Scientist: The target is a DUF5680 domain-containing protein from an unclassified Bifidobacterium.

Target sequence: MISTSLSSFLVSAKAATYAAEKPVTFEPAFPGSHEFRFAKDNLHYRDIYYGSLHFAGQEIVEDESRAMWSMVYSGGILSNSTNPDNKNRDGNATEIYRFLKLALRKVSSDAPYRGPASFEAGEYRYTNRYIGDISDFSGEETIYAGSLPVYHLHYSGGSLQ

Starting nanobody, numbered sequentially along the chain: QVQLVESGGGSVQAGGSLRLSCAASGTISSLYTMGWFRQAPGKEREGVAALVTDSGVTYYADSVKGRFTVSLDNAKNTVYLQMNSLKPEDTALYYCAADDDWWPGFLDPVFYGYWGQGTQVTVSA

In silico complex, binder last:
């Protein structure tokens, strides 16, 4: 026996999906969407979203085919922060999302929604604040380059009945 | 450290077909995505089709769905774009692109680090 708590399951799911460098992708159920899946024991995770620089989506956890938990989210790169070159160039968006992946990998089972309360690397600083708990929560995360906000996302979720 | 070489461009009349090829060389074992982009005169570069090299999952711009097919020959590390039912509005310089990592958008050029030089496709009315 080892039962997987929802919190530890969510940490594992996020590490295997959008926080990973090369996650396994799946044919999406909805046209135009993007989809990740992860499963461990009796729990199944699905993350479905639209968009890229600005994106919106939802995470669902099922216990033996019964949806039991969800989180919805919307956000992305703030438009004043991107200046992509169309040739052989890492855009600011790639740098911001690379930093975001590092921050999201620091997620803990105490607050398994997004990343830690704070995280810094190089010129970037990540903040995340929320209210509530895993059964009923809302929060937001922001990335700063120096003093300039360059990324922002809102999220909310909890137990399903 | 990855080189991409496109071929197969040319001129064709509306309703015709072309097949573009993009051969990848160098440190290609690290590639996660490959795709096709295009740029018409006076317009921004836009995503056409892309695939994830490991899973084979594909993505298409709405304007080409049902007409274009992207595919990969893993043995040759070559991605293809089969373009059928071509229209004058498909006229553009077509670029092959690739990247080592996952990013949230497969058809956004900002997320691709390796680019070919492009091959011209011209569709006459």
């Amino acid at each position: 026996m080892i039962s997987t708590s929802l919190s530890s399951f969510l940490v594992s799911a996020k590490a295997a999906t959008y926080a990973a460098e090369k996650p396994v992708t799946f044919e999406p159920a909805f046209p135009g969407s993007h989809e990740f899946r992860f499963a461990k024991d009796n729990l199944h995770y699905r993350d479905i979203y639209y968009g890229s620089l600005h994106f919106a989506g939802q995470e669902i956890v099922e216990d033996e085919s019964r949806a039991m938990w969800s989180m919805v989210y919307s956000g992305g790169i703030l438009s004043n922060s991107t200046n992509p070159d169309n040739k052989n160039r890492d855009g600011n968006a790639t740098e911001i999302y690379r930093f975001l992946k590092l921050a999201l990998r620091k997620v803990s089972s105490d607050a398994p929604y997004r990343g830690p309360a704070s995280f810094e690397a190089g010129e970037y600083r990540y903040t995340n604040r929320y209210i509530g708990d895993i059964s009923d929560f809302s929060g937001e995360e922001t990335i700063y380059a120096g003093s300039l906000p360059v990324y922002h996302l809102h999220y909310s979720g909890g137990s399903l009945q | 450290q990855v080189q991409l070489v496109e071929s197969g461009g040319g001129s064709v009349q509306a309703g015709g077909s072309l097949r573009l090829s993009c051969a990848a060389s160098g440190t290609i074992s690290s590639l996660y995505t490959m795709g096709w982009f295009r740029q018409a005169p006076g317009k921004e570069r836009e995503g056409v089709a892309a695939l994830v090299t490991d899973s084979g999952v594909t993505y298409y711009a709405d304007s080409v769905k049902g007409r274009f097919t992207v595919s990969l020959d893993n043995a040759k590390n070559t991605v293809y774009l089969q373009m059928n039912s071509l229209k004058p509005e498909d006229t553009a310089l077509y670029y092959c692109a690739a990247d080592d990592d996952w990013w949230p958008g497969f058809l956004d050029p900002v997320f691709y680090g390796y680019w070919g030089q492009g091959t011209q496709v011209t569709v006459s009315a």

Colleague: All structures and outcomes here are computed rather than measured, so real binding may differ.

Scientist: The first trial is S30->R + P104->L in the nanobody. What do the original residues touch?

Colleague: S30 in CDR1 makes a backbone hydrogen bond to target K22. P104 in CDR3 makes one to target Y49 and rests against Y49, S52 and Y97. The variant is predicted to bind far worse, with no reliable placement on the target. Either substitution could be responsible.

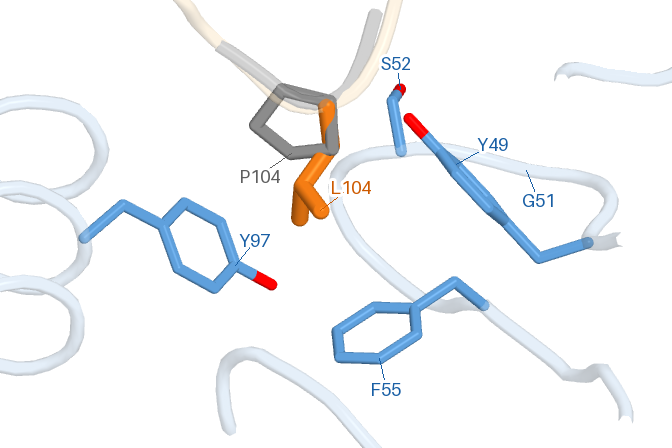
P104->L near target Y49, S52 and Y97, with the old side chain gray, the new one orange and target residues blue. Dashes in these pictures mark polar contacts in a single prediction; a bond that most other predictions lack is treated as absent in the text.

Scientist: What about V57->S in CDR2?

Colleague: V57 lies against target F26. Serine underperforms in silico. It hydrogen bonds to the target's T25 backbone, but the F26 contact goes, and binder Y59 and F106 leave target H34. The new bond probably cannot repay the lost packing.

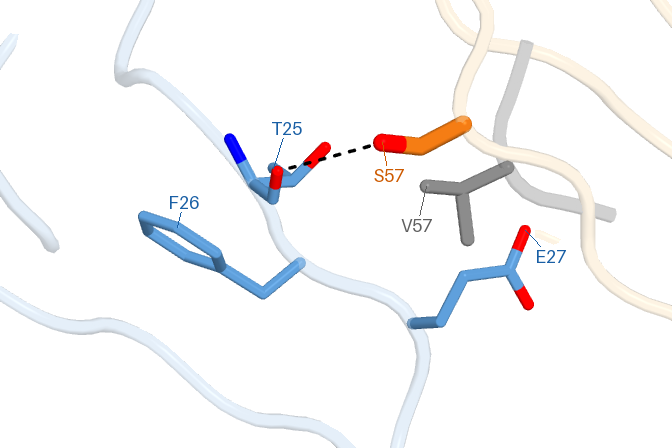
V57->S beside target T25, F26 and E27.

Scientist: And F106->Y in CDR3?

Colleague: F106 leans on target H34. Tyrosine is expected to enhance affinity, so it enters the current lead. It keeps the same ring contact, and the contacts do not reveal what the hydroxyl adds.

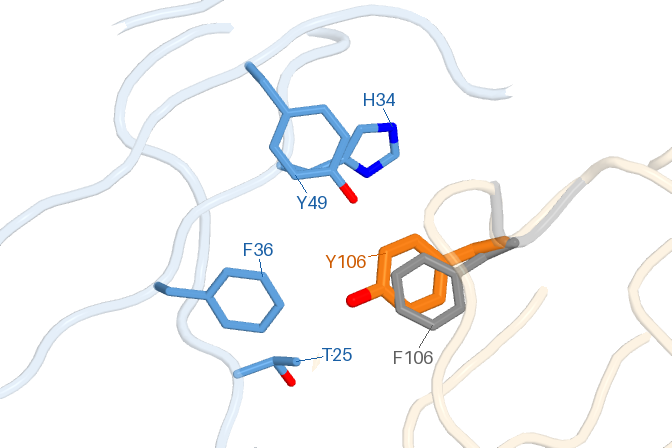
F106->Y with target T25, H34, F36 and Y49.

Scientist: How does I28->T + D108->K fare?

Colleague: I28 in CDR1 has no consistent target contact, while D108 in CDR3 hydrogen bonds to target S52. The pair scores above the current lead, and both are kept. T28 stays clear of the target, K108 only grazes S52, and binder F111 now packs against S52. That hydrogen bond seems dispensable, though neither substitution can take the credit alone.

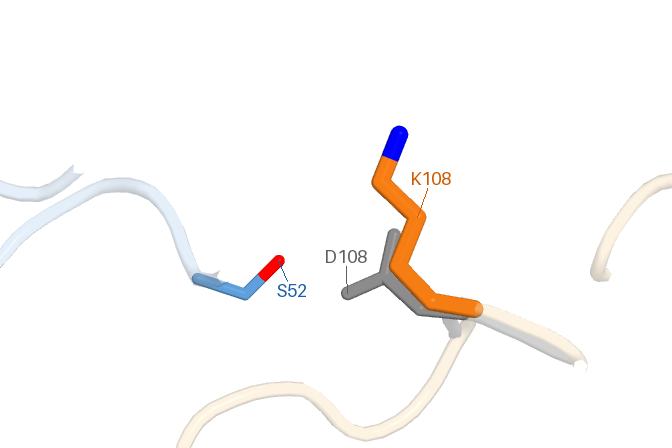
D108->K next to target S52.

Scientist: What happens with Y32->D + P104->G?

Colleague: Y32 in CDR1 covers target K22 and P23 and hydrogen bonds to the P23 backbone, while P104 sits among target Y49, S52 and Y97. This is a large predicted loss, leaving no trustworthy pose. Both substitutions remove packing surface, and glycine may also loosen CDR3.

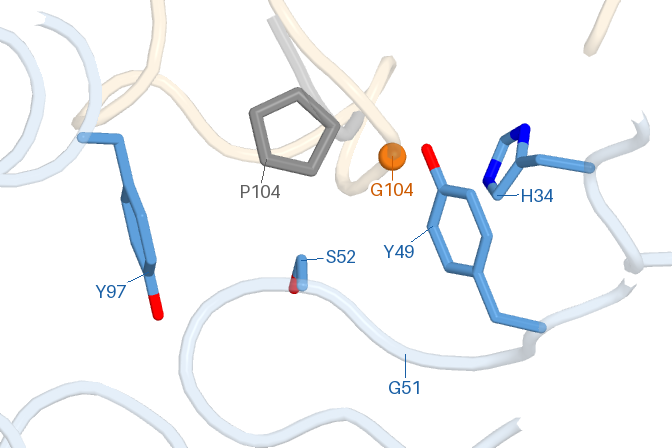
P104->G with target Y49, S52 and Y97.

Scientist: Does D54->T matter?

Colleague: D54 in CDR2 makes no lasting contact with the target. Predicted binding is about unchanged, and the current lead stays. Threonine does not engage the target either, which probably explains the indifference.

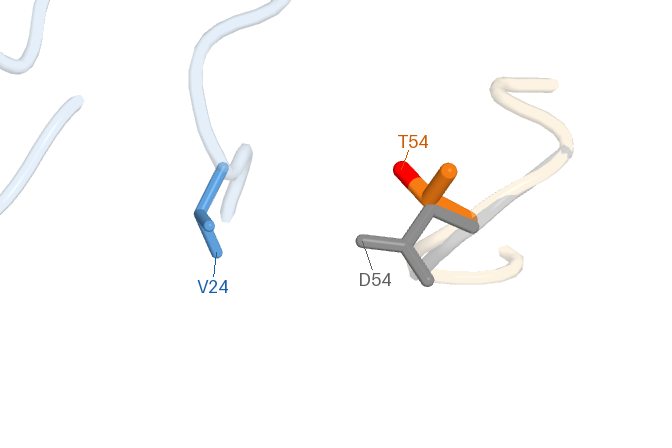
D54->T near target V24.

Scientist: Next is V52->Y + Y106->R.

Colleague: Binder V52 in CDR2 rests on target T25, and Y106 on target H34. The variant scores far below the current lead and cannot be placed with confidence. Tyrosine may crowd T25, or arginine may be a poor substitute for the ring against H34.

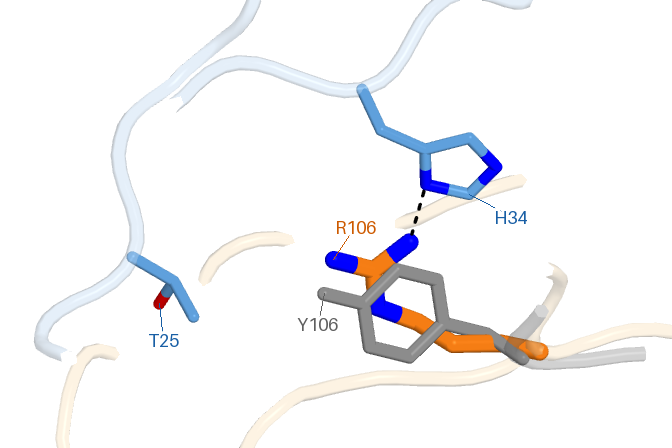
Y106->R beside target T25 and H34.

Scientist: What of Y106->H + F111->N?

Colleague: Y106 meets target H34, and F111 in CDR3 spreads over target S52, L53, T94 and Y97. The pair is predicted to bind much worse, without a dependable pose. A small polar asparagine plausibly cannot cover that partly hydrophobic patch, although the histidine may contribute too.

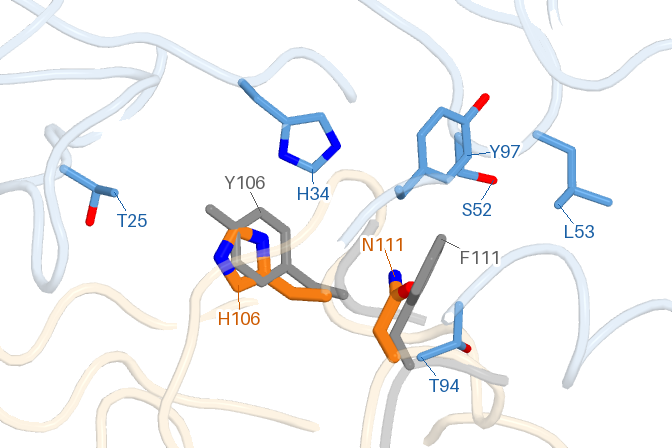
Y106->H + F111->N with target H34, S52, L53, T94 and Y97.

Scientist: And Y32->L + V52->R?

Colleague: These binder residues touch one target loop, Y32 at K22 and P23, and V52 at T25. Together the substitutions are expected to reduce affinity sharply, and no convincing complex emerges. Leucine lacks tyrosine's hydrogen-bonding hydroxyl, and arginine may be too long for valine's place, but their effects cannot be separated.

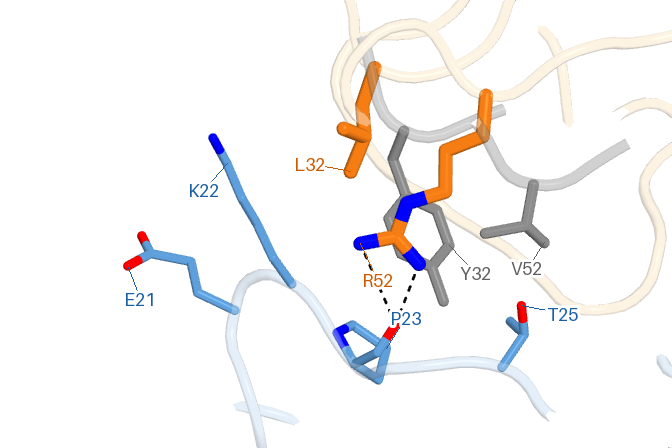
Y32->L + V52->R along target E21, K22, P23 and T25.

Scientist: How about D100->E + V110->F, both in CDR3?

Colleague: D100 only brushes target K22 in the current lead, and V110 contacts target D90 and A93. The variant underperforms badly in silico. E100 still just brushes K22. F110 adds target L53 and a backbone hydrogen bond to T94, but binder F111 loses target S52, L53 and T94. The new ring may be displacing a more useful neighbor.

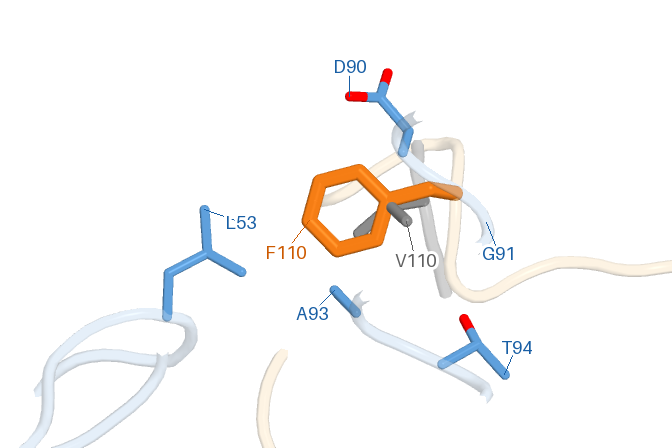
V110->F near target L53, D90, A93 and T94.

Scientist: What does W102->D do?

Colleague: W102 in CDR3 packs against target Y18, P23, F36 and K101, and its backbone hydrogen bonds to target E21 and K101. Aspartate brings a large predicted loss, with no credible pose. A short charged side chain presumably cannot fill this largely hydrophobic site, even with a lysine nearby to pair with.

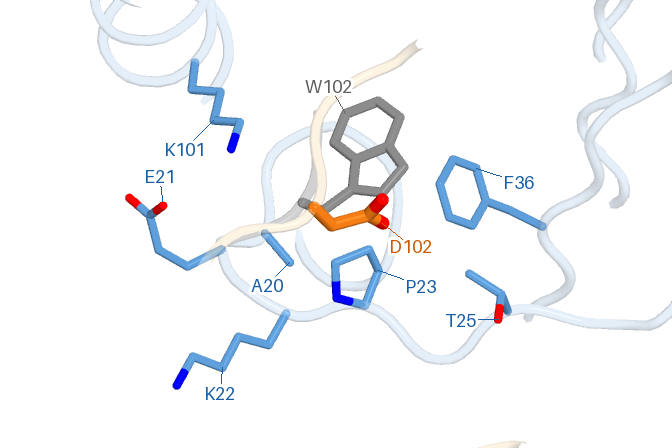
W102->D, overlaid on the earlier design's pose, with target E21, P23, F36 and K101.

Scientist: What about V57->R?

Colleague: V57 now touches target F26 and E27. Arginine scores far below the current lead. It keeps both contacts and forms a salt bridge with E27, but binder V52 comes off target T25. An exposed salt bridge may be worth little if the local fit suffers. Taken with the serine result, this suggests that a compact nonpolar residue suits the position.

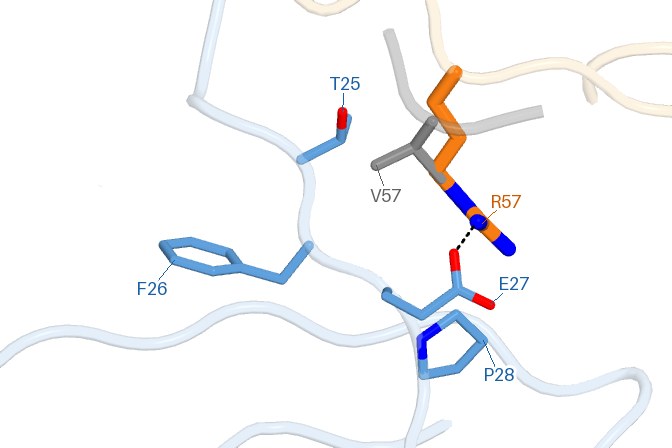
V57->R with target T25, F26, E27 and P28.

Scientist: Next comes D54->N + P104->W.

Colleague: D54 has no stable target contact, while P104 packs on target Y49, S52 and Y97 and bonds to Y49 through its backbone. The pair is predicted to bind better, and both join the current lead. N54 hydrogen bonds to the backbone of target K22 and P23 and touches V24. W104 keeps the Y49 bond and the S52 and Y97 contacts, and reaches target F55, L100 and K101. Binder W102 also gains a hydrogen bond to Y49.

Scientist: Which substitution is responsible?

Colleague: Either or both. Asparagine's amide can donate to backbone carbonyls, unlike aspartate, and tryptophan seems to fill hydrophobic space beyond proline's reach. The earlier losses involving position 104 therefore do not show that proline is required.

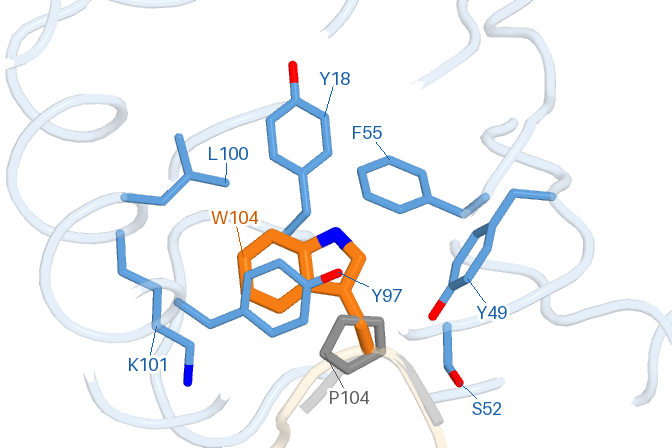
P104->W among target Y49, F55, Y97, L100 and K101.

Scientist: And S55->E in CDR2?

Colleague: S55 hydrogen bonds to target T25. Glutamate is expected to reduce affinity. It gives up that bond and lies against target V24, while binder N54 loses V24 and its bond to target K22. The longer side chain appears to intrude on its neighbor's contacts.

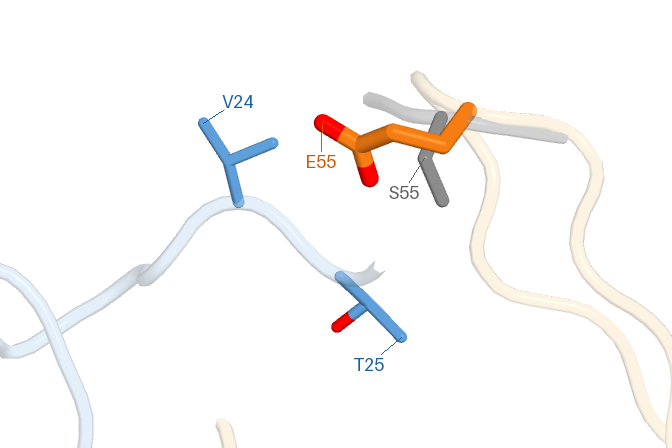
S55->E beside target V24 and T25.

Scientist: How does Y106->I + K108->R compare?

Colleague: Y106 sits on target H34, and K108 skims target S52 and L53. The result is a large predicted loss. R108 hydrogen bonds to S52 and packs against L53, but I106 hardly reaches H34. Binder W102 shifts toward H34, losing its packing on target Y18 and Y49. The ring at 106 may help hold W102 in place, though this pair does not isolate that.

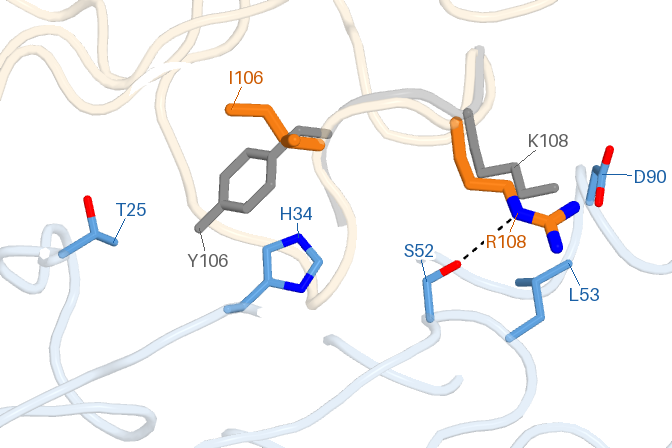
Y106->I + K108->R with target H34, S52 and L53.

Scientist: What about V110->F alone?

Colleague: V110 now makes only light contact with target L53, A93 and T94. Phenylalanine scores below the current lead. It packs against L53, and binder F111 again loses that contact, supporting the idea that the two rings compete for one patch.

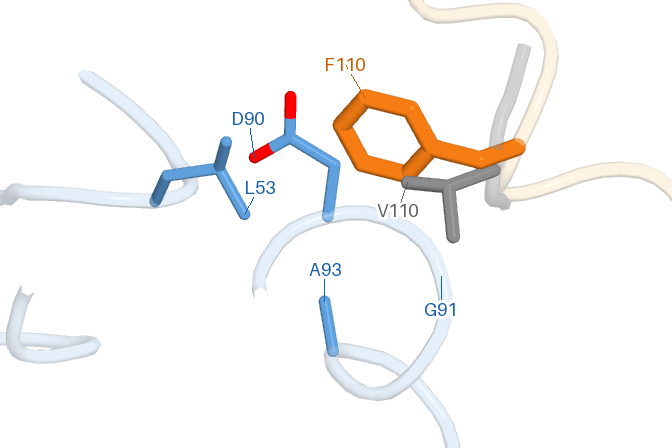
V110->F with target L53, D90, G91 and A93.

Scientist: And G105->S in CDR3?

Colleague: G105 barely meets target Y49 and S52. Serine is predicted to bind far worse. It only grazes target H34 and S52, while binder V52 loses target T25 and F111 regains target T94. Those shifts hardly explain so large a drop. The loop may need a backbone shape that glycine adopts most easily.

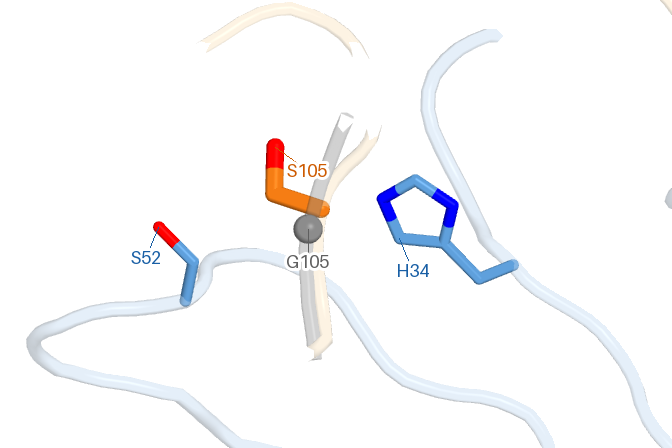
G105->S near target H34 and S52.

Scientist: What happens with D100->P + D101->K in CDR3?

Colleague: D100 makes a backbone hydrogen bond to target K22. D101 forms a salt bridge with K22 but also lies near the like-charged target E21. The pair underperforms severely in silico, and its position on the target is uncertain. Lysine might suit E21 but would repel K22, and proline could distort the loop leading into binder W102.

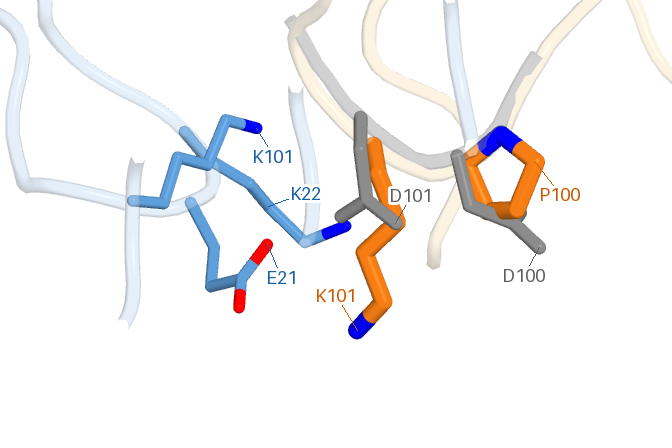
D100->P + D101->K, overlaid on the earlier design's pose, with target E21, K22 and K101.

Scientist: Which design is best overall?

Colleague: The one carrying I28->T + D54->N + P104->W + F106->Y + D108->K. It is predicted to bind far better than the starting nanobody, with a confidently modelled interface.

Its sequence is: QVQLVESGGGSVQAGGSLRLSCAASGTTSSLYTMGWFRQAPGKEREGVAALVTNSGVTYYADSVKGRFTVSLDNAKNTVYLQMNSLKPEDTALYYCAADDDWWWGYLKPVFYGYWGQGTQVTVSA

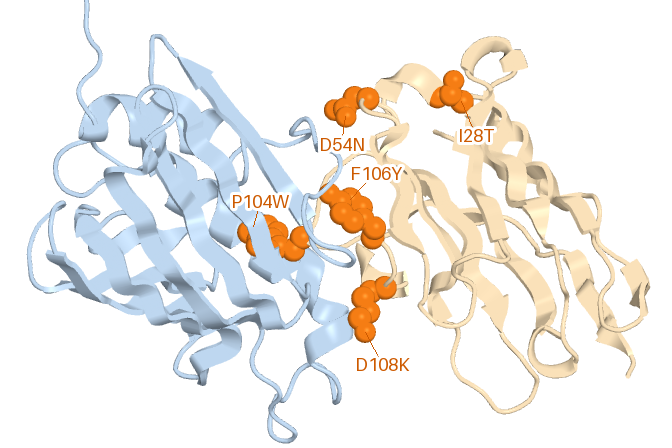
The final complex, with the target pale blue, the binder pale orange and side chains that differ from the start as orange spheres.

Scientist: So what does this target want from a binder?

Colleague: The predictions favor an aromatic CDR3. Binder W102 fills the site formed by target Y18, P23, F36 and K101, and W104 reaches target F55, Y97 and L100. W103, never varied here, lies along the target helix from T94 to K101. Binder Y106 covers target H34, and F111 covers target L53 and Y97.

Along the target loop from K22 to F26, they favor hydrogen bonds from binder S30, Y32, N54 and S55, with compact valines at 52 and 57 and aspartate at 101 facing the lysine. Several of these preferences rest only on paired substitutions.

They disfavor stripping out the interface rings, replacing binder G105, putting long charged side chains at 55 or 57, and crowding F111 with a ring at 110. A new hydrogen bond or salt bridge is not expected to help when it costs the neighbors their fit.